# Reshaping a minibinder against an archaeal DUF2795 protein

The binder covers a largely helical surface of an archaeal DUF2795 domain-containing protein. Acidic glutamates and a glutamine lie at one end of this patch, a tyrosine and a phenylalanine in the middle, and small residues and prolines at the other end.

Target sequence: MTDDEAAPEAVYGVTFGPLKPALREHAYPVTKEELIEQYGGFELDHADGTDRLEAVLRRTDVATFREPQQVRDAILAVVGVDGTGNPVDPETVGRETGDWSRRSP

Starting minibinder, 70 residues: SSAMLARVIRLREEFRAGVPFSAEELRSAIRLLQRFNRYARRTGDERLKAYRPDARPLLHSALERAWELQ

Folding the sequences together gives this model.
């Protein structure tokens, strides 16, 4: 079952788990404060440990997100690392990780 | 409103009692909790505002349950 669908894989060392579908299915545009109110207690496992989503989002300069991939990219820019352990480039992340919109069968 | 709070309280009791939920029921529960969290933050109704600490972890639980079903 899990191996036959999009499994929760680390993306640049970050494991989103249940947060991914939550962000994908949320209504947009959405403010950073709304996301913190709804999901701020989620713990994100990443290469250097675990941080609460609230702490990660407060480190971003984005006040309002237009689509779920913008939230993903903002998170990865804060805590993501590439395969060599270097911080990710936000522009590259968006191109490489693609669309987080509702998945087709 | 009072109906919304009653539904959230019932949902919490069902989660604590181990009631099984379908994927569709979990999606409905998630939407309810999101609406509650948004409304309760801004409302002047102290009963709803006071329930926010209980409702926020409940949303996390609903999302985890939905994740476990896939």
């Amino acid at each position: 079952m899990t191996d036959d669908e999009a499994a929760p894989e680390a993306v640049y060392g970050v494991t989103f788990g249940p947060l991914k579908p939550a962000l994908r299915e949320h209504a947009y545009p959405v403010t950073k404060e709304e996301l913190i109110e709804q999901y701020g207690g989620f713990e994100l496992d990443h290469a250097d440990g675990t941080d609460r989503l609230e702490a990660v989002l407060r480190r971003t300069d984005v006040a309002t997100f237009r689509e779920p991939q913008q939230v993903r990219d903002a998170i990865l820019a804060v805590v993501g690392v590439d395969g060599t352990g270097n911080p990710v480039d936000p522009e590259t992340v968006g191109r490489e990780t693609g669309d987080w919109s509702r998945r087709s069968p | 409103s009072s109906a919304m709070l009653a539904r959230v309280i019932r949902l919490r009791e069902e989660f604590r009692a181990g009631v099984p939920f379908s994927a569709e029921e979990l999606r409905s529960a998630i939407r309810l909790l999101q609406r509650f969290n948004r409304y309760a933050r801004r409302t002047g109704d102290e009963r709803l505002k006071a329930y926010r600490p209980d409702a926020r972890p409940l949303l996390h639980s609903a999302l985890e349950r939905a994740w476990e079903l896939q």

The binder meets the target with its second and third helices. Each step alters the best design so far, called the parent, and is compared with it. All structures and outcomes come from computer prediction, and none is measured in an assay.

## Step 1: Leu59 and Gln70

With tyrosine in place of Leu59 and glutamate in place of Gln70, the design ranks lower. The binder's Leu59, in helix 3, rests against target Gln38 and Tyr39, while the terminal Gln70 has no lasting contact. The variant cannot be placed reliably. A ring may crowd the leucine's site, but either change could be responsible.

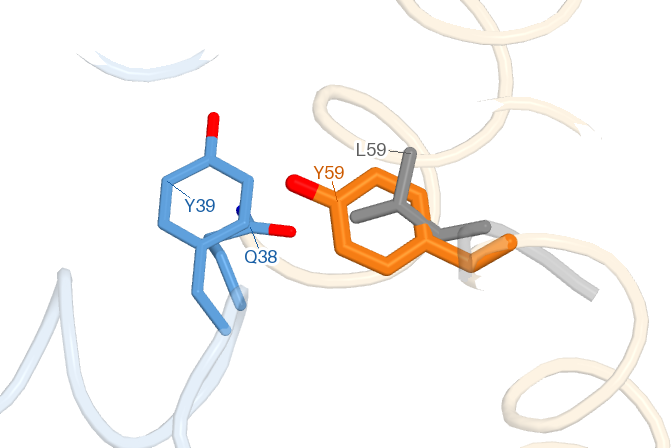
Tyrosine in place of Leu59, overlaid on the parent's pose near target Gln38 and Tyr39, with the old side chain gray, the new one orange and target residues blue. Dashes in these pictures mark polar contacts in a single prediction; some don't hold up in repeat predictions, and the text doesn't count them.

## Step 2: Gln34

Leucine in place of Gln34 lowers the predicted affinity. This helix 2 glutamine hydrogen bonds to target Tyr39 and, through a backbone bond, to target Gln38. Leucine is similar in size but has no polar tip, which may explain why no dependable binding arrangement emerges.

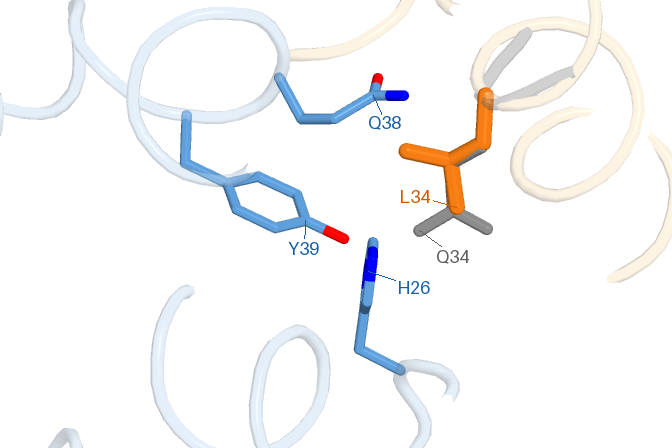
Leucine in place of Gln34, overlaid on the parent's pose near target His26, Gln38 and Tyr39.

## Step 3: Leu59 and Gln70

Alanine in place of Leu59, together with glutamate in place of Gln70, is predicted to be deleterious. The binder's position again becomes uncertain. Alanine is probably too short to cover target Gln38 and Tyr39, although the Glu70 shared with step 1 could also be at fault.

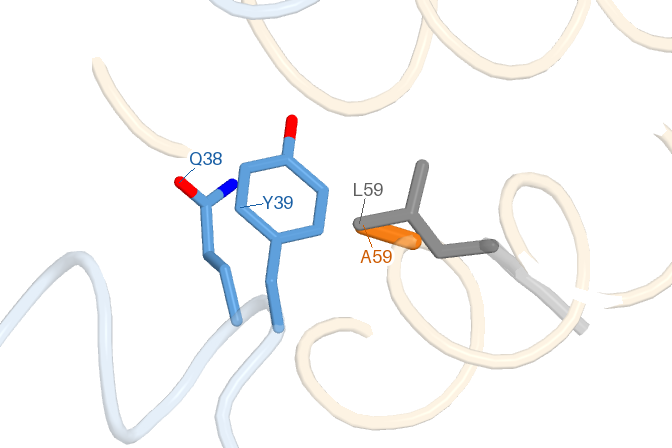
Alanine in place of Leu59, beside target Gln38 and Tyr39.

## Step 4: Asn37 and Arg38

Leucine in place of Asn37 and tyrosine in place of Arg38 rank far higher, and this design becomes the parent. Both sit in helix 2. Leu37 lies against target Gln38, where asparagine made a hydrogen bond, and Tyr38 replaces a salt bridge to target Glu34 with packing.

The binder's Arg42 now pairs with that glutamate, and its His60 bonds to the backbone of target Gln38. The gain may come from burying more surface while keeping a partner for the charge, but neither change can be credited alone.

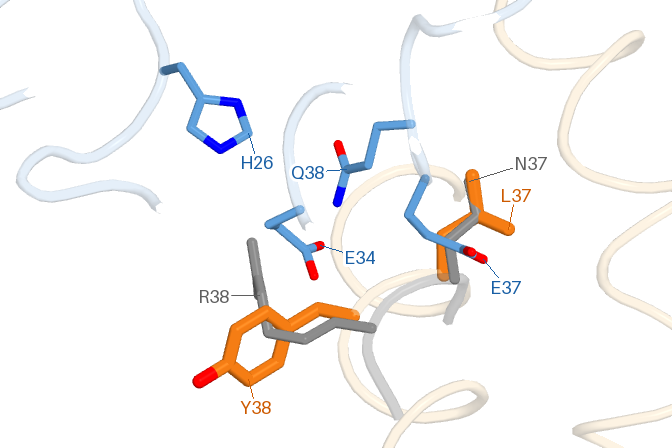
Leucine in place of Asn37 and tyrosine in place of Arg38, with target His26, Glu34, Glu37 and Gln38.

## Step 5: Leu59 and Gln70

The design with valine in place of Leu59 and leucine in place of Gln70 is predicted to bind more weakly. The shorter Val59 keeps target Tyr39 but loses Gln38, and Leu70 reaches target Pro8. The binder shifts, gaining contacts around target Glu25 while its Gln34 leaves target Gln38. Larger and smaller residues at 59 have now both fared worse, suggesting that leucine fits, though position 70 changed each time.

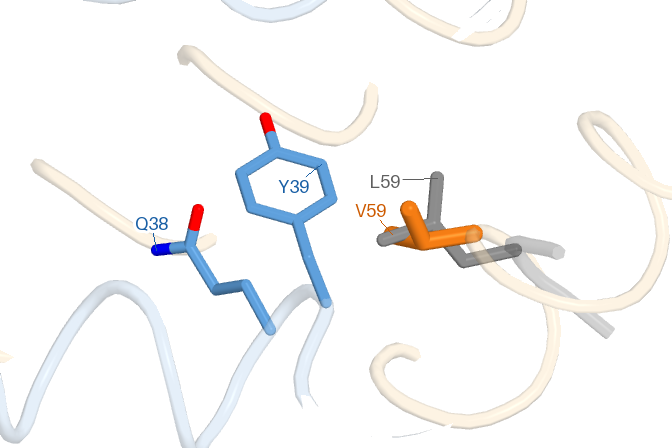
Valine in place of Leu59, beside target Gln38 and Tyr39.

## Step 6: His60

Phenylalanine in place of His60 is predicted to destabilize the complex severely. In helix 3, the histidine hydrogen bonds to the backbone of target Gln38 and nestles against target Tyr39, Gly41 and Phe42. The variant has no trustworthy placement. Phenylalanine supplies a ring but no bonding nitrogen, so this site probably needs polarity as well as a flat shape.

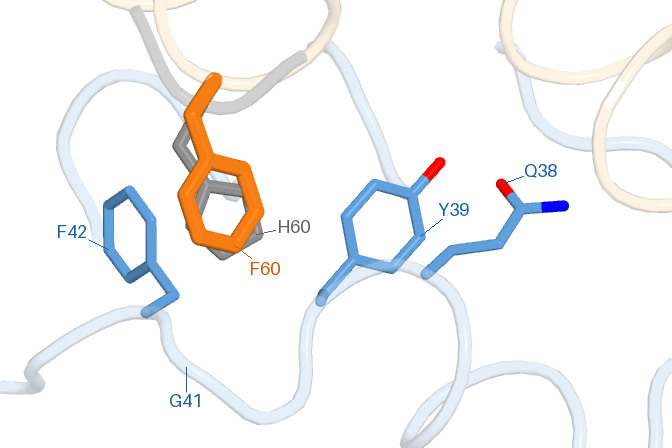
Phenylalanine in place of His60, with target Gln38, Tyr39, Gly41 and Phe42.

## Step 7: Asp54 and Trp67

Predicted affinity rises with glutamate in place of Asp54 and tyrosine in place of Trp67, and both helix 3 changes are kept. Position 54 has no stable target contact before or after. Tyr67 covers target Gly17, Pro18 and Pro21, just as tryptophan did. Aromatic rings generally stack well on prolines, but these unchanged contacts do not explain the gain.

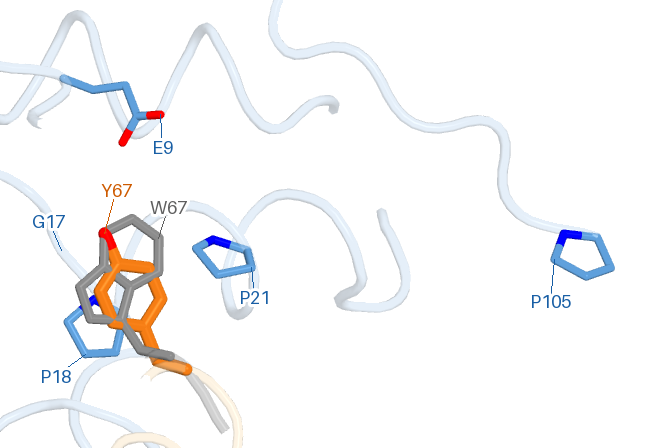
Tyrosine in place of Trp67, with target residues including Gly17, Pro18 and Pro21.

## Step 8: Ile30

Valine in place of Ile30 ranks lower. Neither side chain holds a contact with the target from this helix 2 position, so the interface offers no explanation. Valine's lower helix propensity is one possible cause.

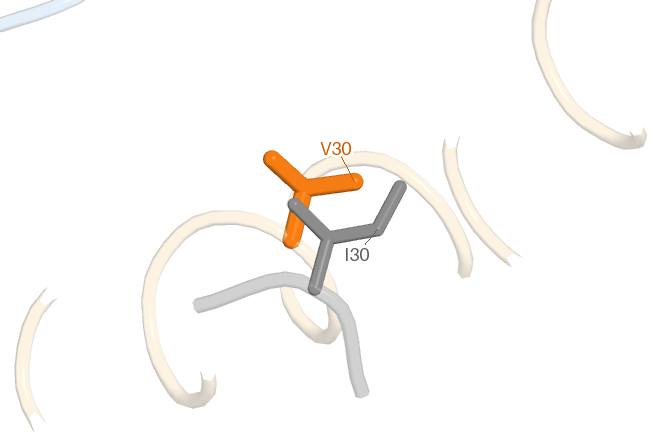
Valine in place of Ile30, with no target residue close enough to draw.

## Step 9: Gln34 and Arg41

Histidine in place of Gln34 and phenylalanine in place of Arg41 make the predicted affinity far lower. In the parent's helix 2, Gln34 bonds to target Gln38 and Tyr39, while Arg41 forms a salt bridge with target Glu34 and leans on Glu37. The variant finds no convincing fit. Losing a flexible amide or a positive charge beside glutamates could each do harm.

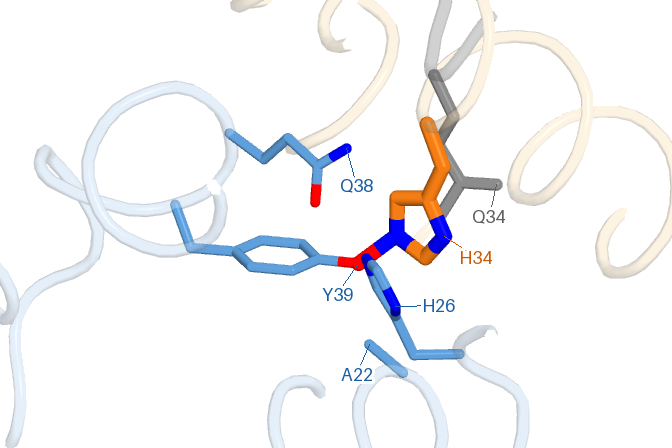
Histidine in place of Gln34, with target Ala22, His26, Gln38 and Tyr39.

## Step 10: Arg52 and Glu64

With asparagine in place of both Arg52 and Glu64, in helix 3, the design is predicted to bind much more weakly. Arg52 forms a salt bridge with target Glu37, whereas Glu64 only grazes target Pro18 and Phe42. The variant's placement is unresolved. Removing the salt bridge is a plausible cause, though asparagine also tends to weaken helices.

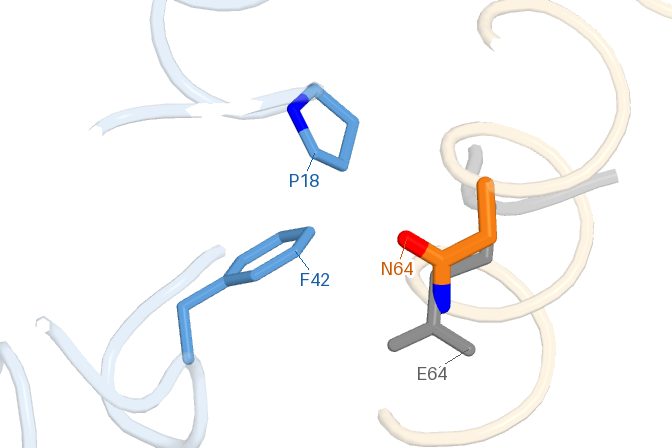
Asparagine in place of Glu64, near target Pro18 and Phe42.

## Step 11: Tyr38 and Leu69

Arginine in place of Tyr38 and alanine in place of Leu69 are predicted to be beneficial, giving a new parent. Where tyrosine simply lay on target Glu34, the restored arginine forms a salt bridge with it and hydrogen bonds to the backbone of target Ala27 and Pro29. Position 69, at the end of helix 3, makes no lasting contact either way.

The binder's Arg31 also pairs with target Glu25, and its Gln34 bonds to the backbone of target Ala22, while some contacts with target Gln38 and Glu34 lapse. The wider polar network may account for the gain.

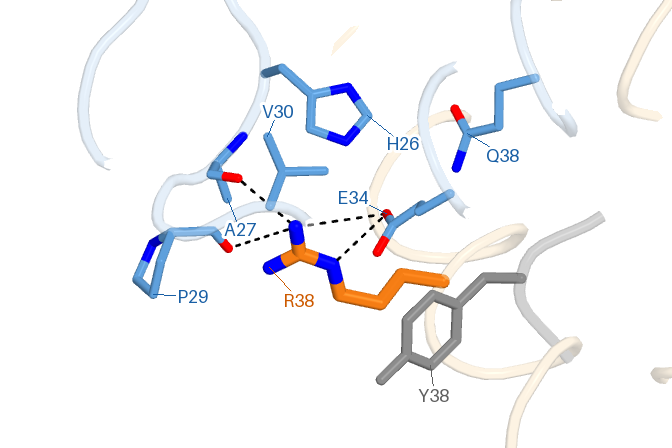
Arginine in place of Tyr38, with target residues including Ala27, Pro29 and Glu34.

## Step 12: Arg31 and Arg52

The design ranks far lower with glutamate in place of Arg31 in helix 2 and proline in place of Arg52 in helix 3. Their respective salt bridges to target Glu25 and Glu37 vanish, as do the binder's bonds to the backbone of target Ala22 and Ala27. Glutamate may be repelled by the acidic surface, and proline may distort the helix.

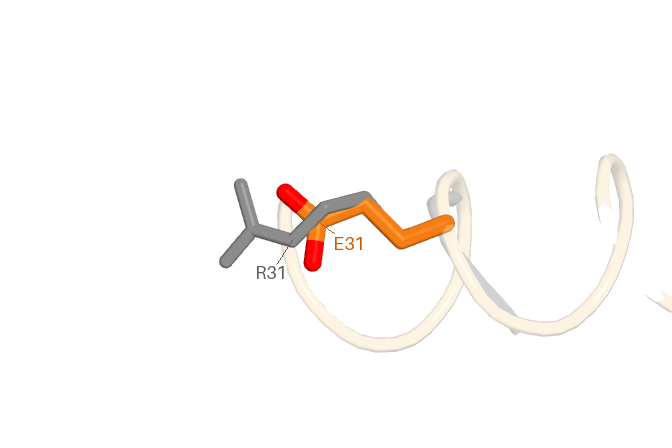
Glutamate in place of Arg31, with the parent overlaid on the new pose and no target residue close enough to draw.

## Step 13: Arg38 and Leu63

Glutamate in place of Arg38 and isoleucine in place of Leu63 are predicted to be neutral, so the parent stays. Glu38 gives up the bonds to target Ala27 and Pro29 but lies against target Glu34, with a backbone hydrogen bond. In helix 3, Ile63 keeps target Ala22, Tyr39 and Phe42 and trades Pro21 for Pro18. The binder's Arg31 loses target Glu25, but its Arg41 regains a salt bridge to target Glu34, which may cushion the charge reversal.

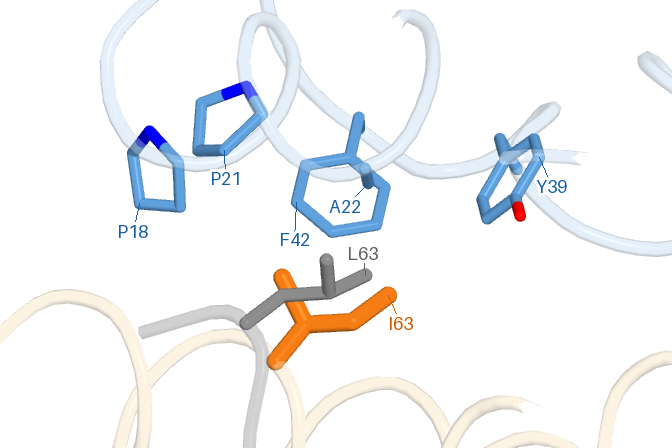
Isoleucine in place of Leu63, with target Pro18, Pro21, Ala22, Tyr39 and Phe42.

## Step 14: Arg38

Lysine in place of Arg38 is predicted to be strongly deleterious. It merely brushes target Glu34 and Gln38, making none of arginine's bonds, and the binder's Arg31 loses target Glu25. Lysine's single amino group may be unable to bridge several partners as arginine does. Since tyrosine and glutamate were tolerated alongside other changes, close contact with target Glu34 may matter more than charge alone.

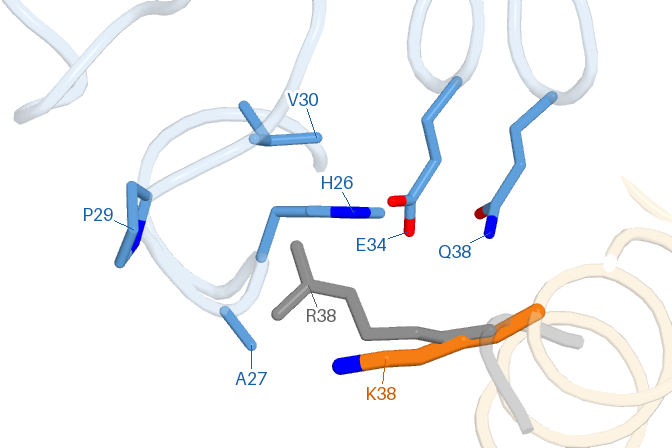
Lysine in place of Arg38, with target residues including Ala27, Pro29, Glu34 and Gln38.

## Step 15: Ala66

Leucine in place of Ala66 is predicted to stabilize the complex and is carried forward. Alanine has no steady partner at this helix 3 position, and leucine just reaches target Pro21. Meanwhile, the binder's Arg41 and Leu63 lose packing against target Glu37 and Phe42, respectively. Extra nonpolar cover may help, but so faint a contact explains little.

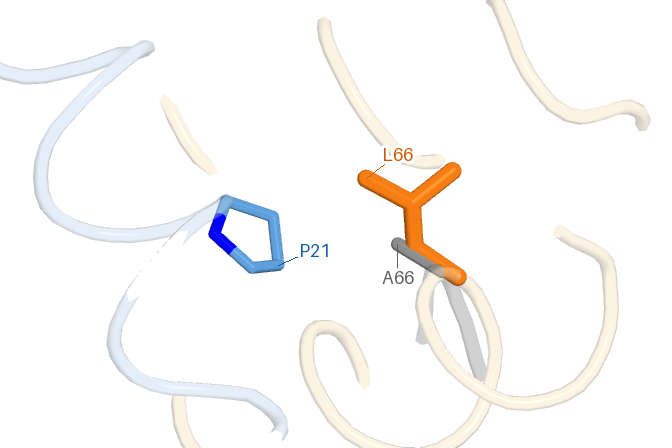
Leucine in place of Ala66, beside target Pro21.

## Step 16: Glu24 and Ile30

Isoleucine in place of Glu24 and glutamate in place of Ile30, both in helix 2, rank far lower. In this parent, Glu24 skims target Arg103 and Ile30 now rests on target Glu25. No reliable complex is predicted for the variant. Setting one glutamate against another is a likely penalty, though the change at 24 may contribute.

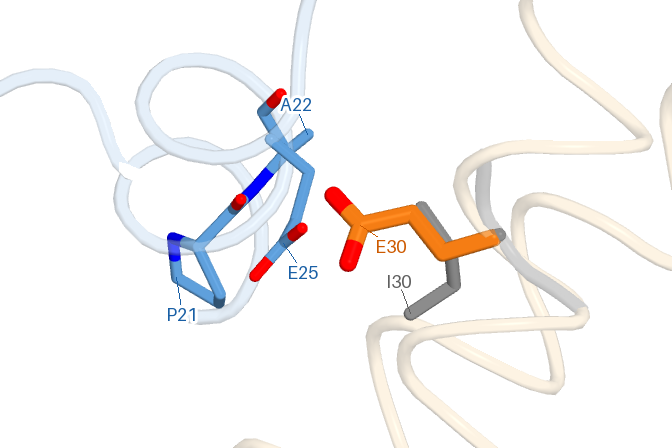
Glutamate in place of Ile30, overlaid on the parent's pose near target Pro21, Ala22 and Glu25.

## Step 17: Glu64

Tryptophan in place of Glu64 leaves the predicted affinity about the same, and the parent is retained. Both side chains lie against target Pro18 from helix 3. Small gains elsewhere, including a bond from binder Gln34 to target His26, come with lost packing between binder Arg56 and target Gln38. Added bulk appears to offer little here.

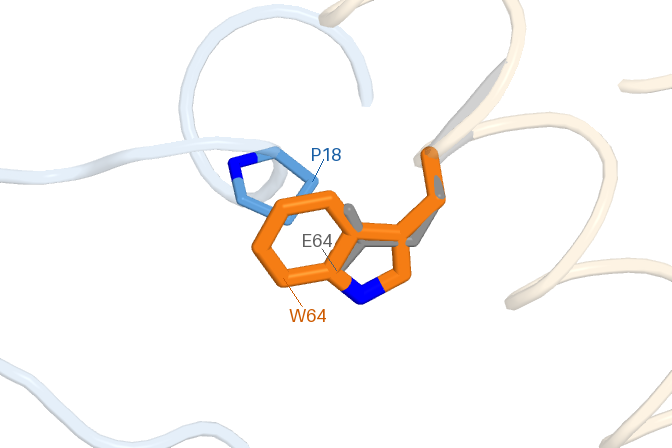
Tryptophan in place of Glu64, beside target Pro18.

## What this target wants from a binder

The best design comes from step 15. It ranks far higher than the start, has a confidently predicted interface, and differs by Leu37, Glu54, Leu66, Tyr67 and Ala69.

Final sequence: SSAMLARVIRLREEFRAGVPFSAEELRSAIRLLQRFLRYARRTGDERLKAYRPEARPLLHSALERLYEAQ

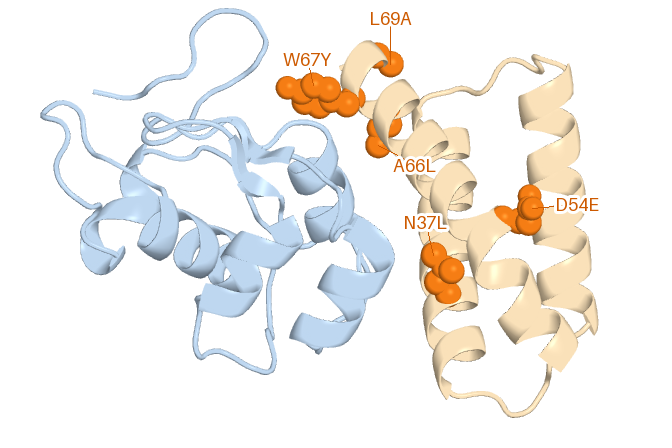
The final complex, with the target pale blue, the binder pale orange and side chains that differ from the start as orange spheres.

The predictions favor arginines facing the target's glutamates: binder positions 27 and 31 toward Glu25, 38 toward Glu34, and 41, 52 and 56 toward Glu37. They also favor side chains that can hydrogen bond to the target's backbone, namely the binder's Gln34, Arg38 and His60.

For packing, they favor isoleucine at binder position 30 against target Glu25, leucine at 37 against target Gln38, and leucine at 59 against target Tyr39. Leucine or isoleucine at 63, leucine at 66 and tyrosine at 67 suit the nonpolar end, with its prolines.

The clearest things to avoid, each tested alone, are valine at binder position 30, leucine at 34, lysine at 38 and phenylalanine at 60. Paired changes also argue, less firmly, against resizing Leu59, removing Arg41 or Arg52, and placing acidic side chains at 30 or 31.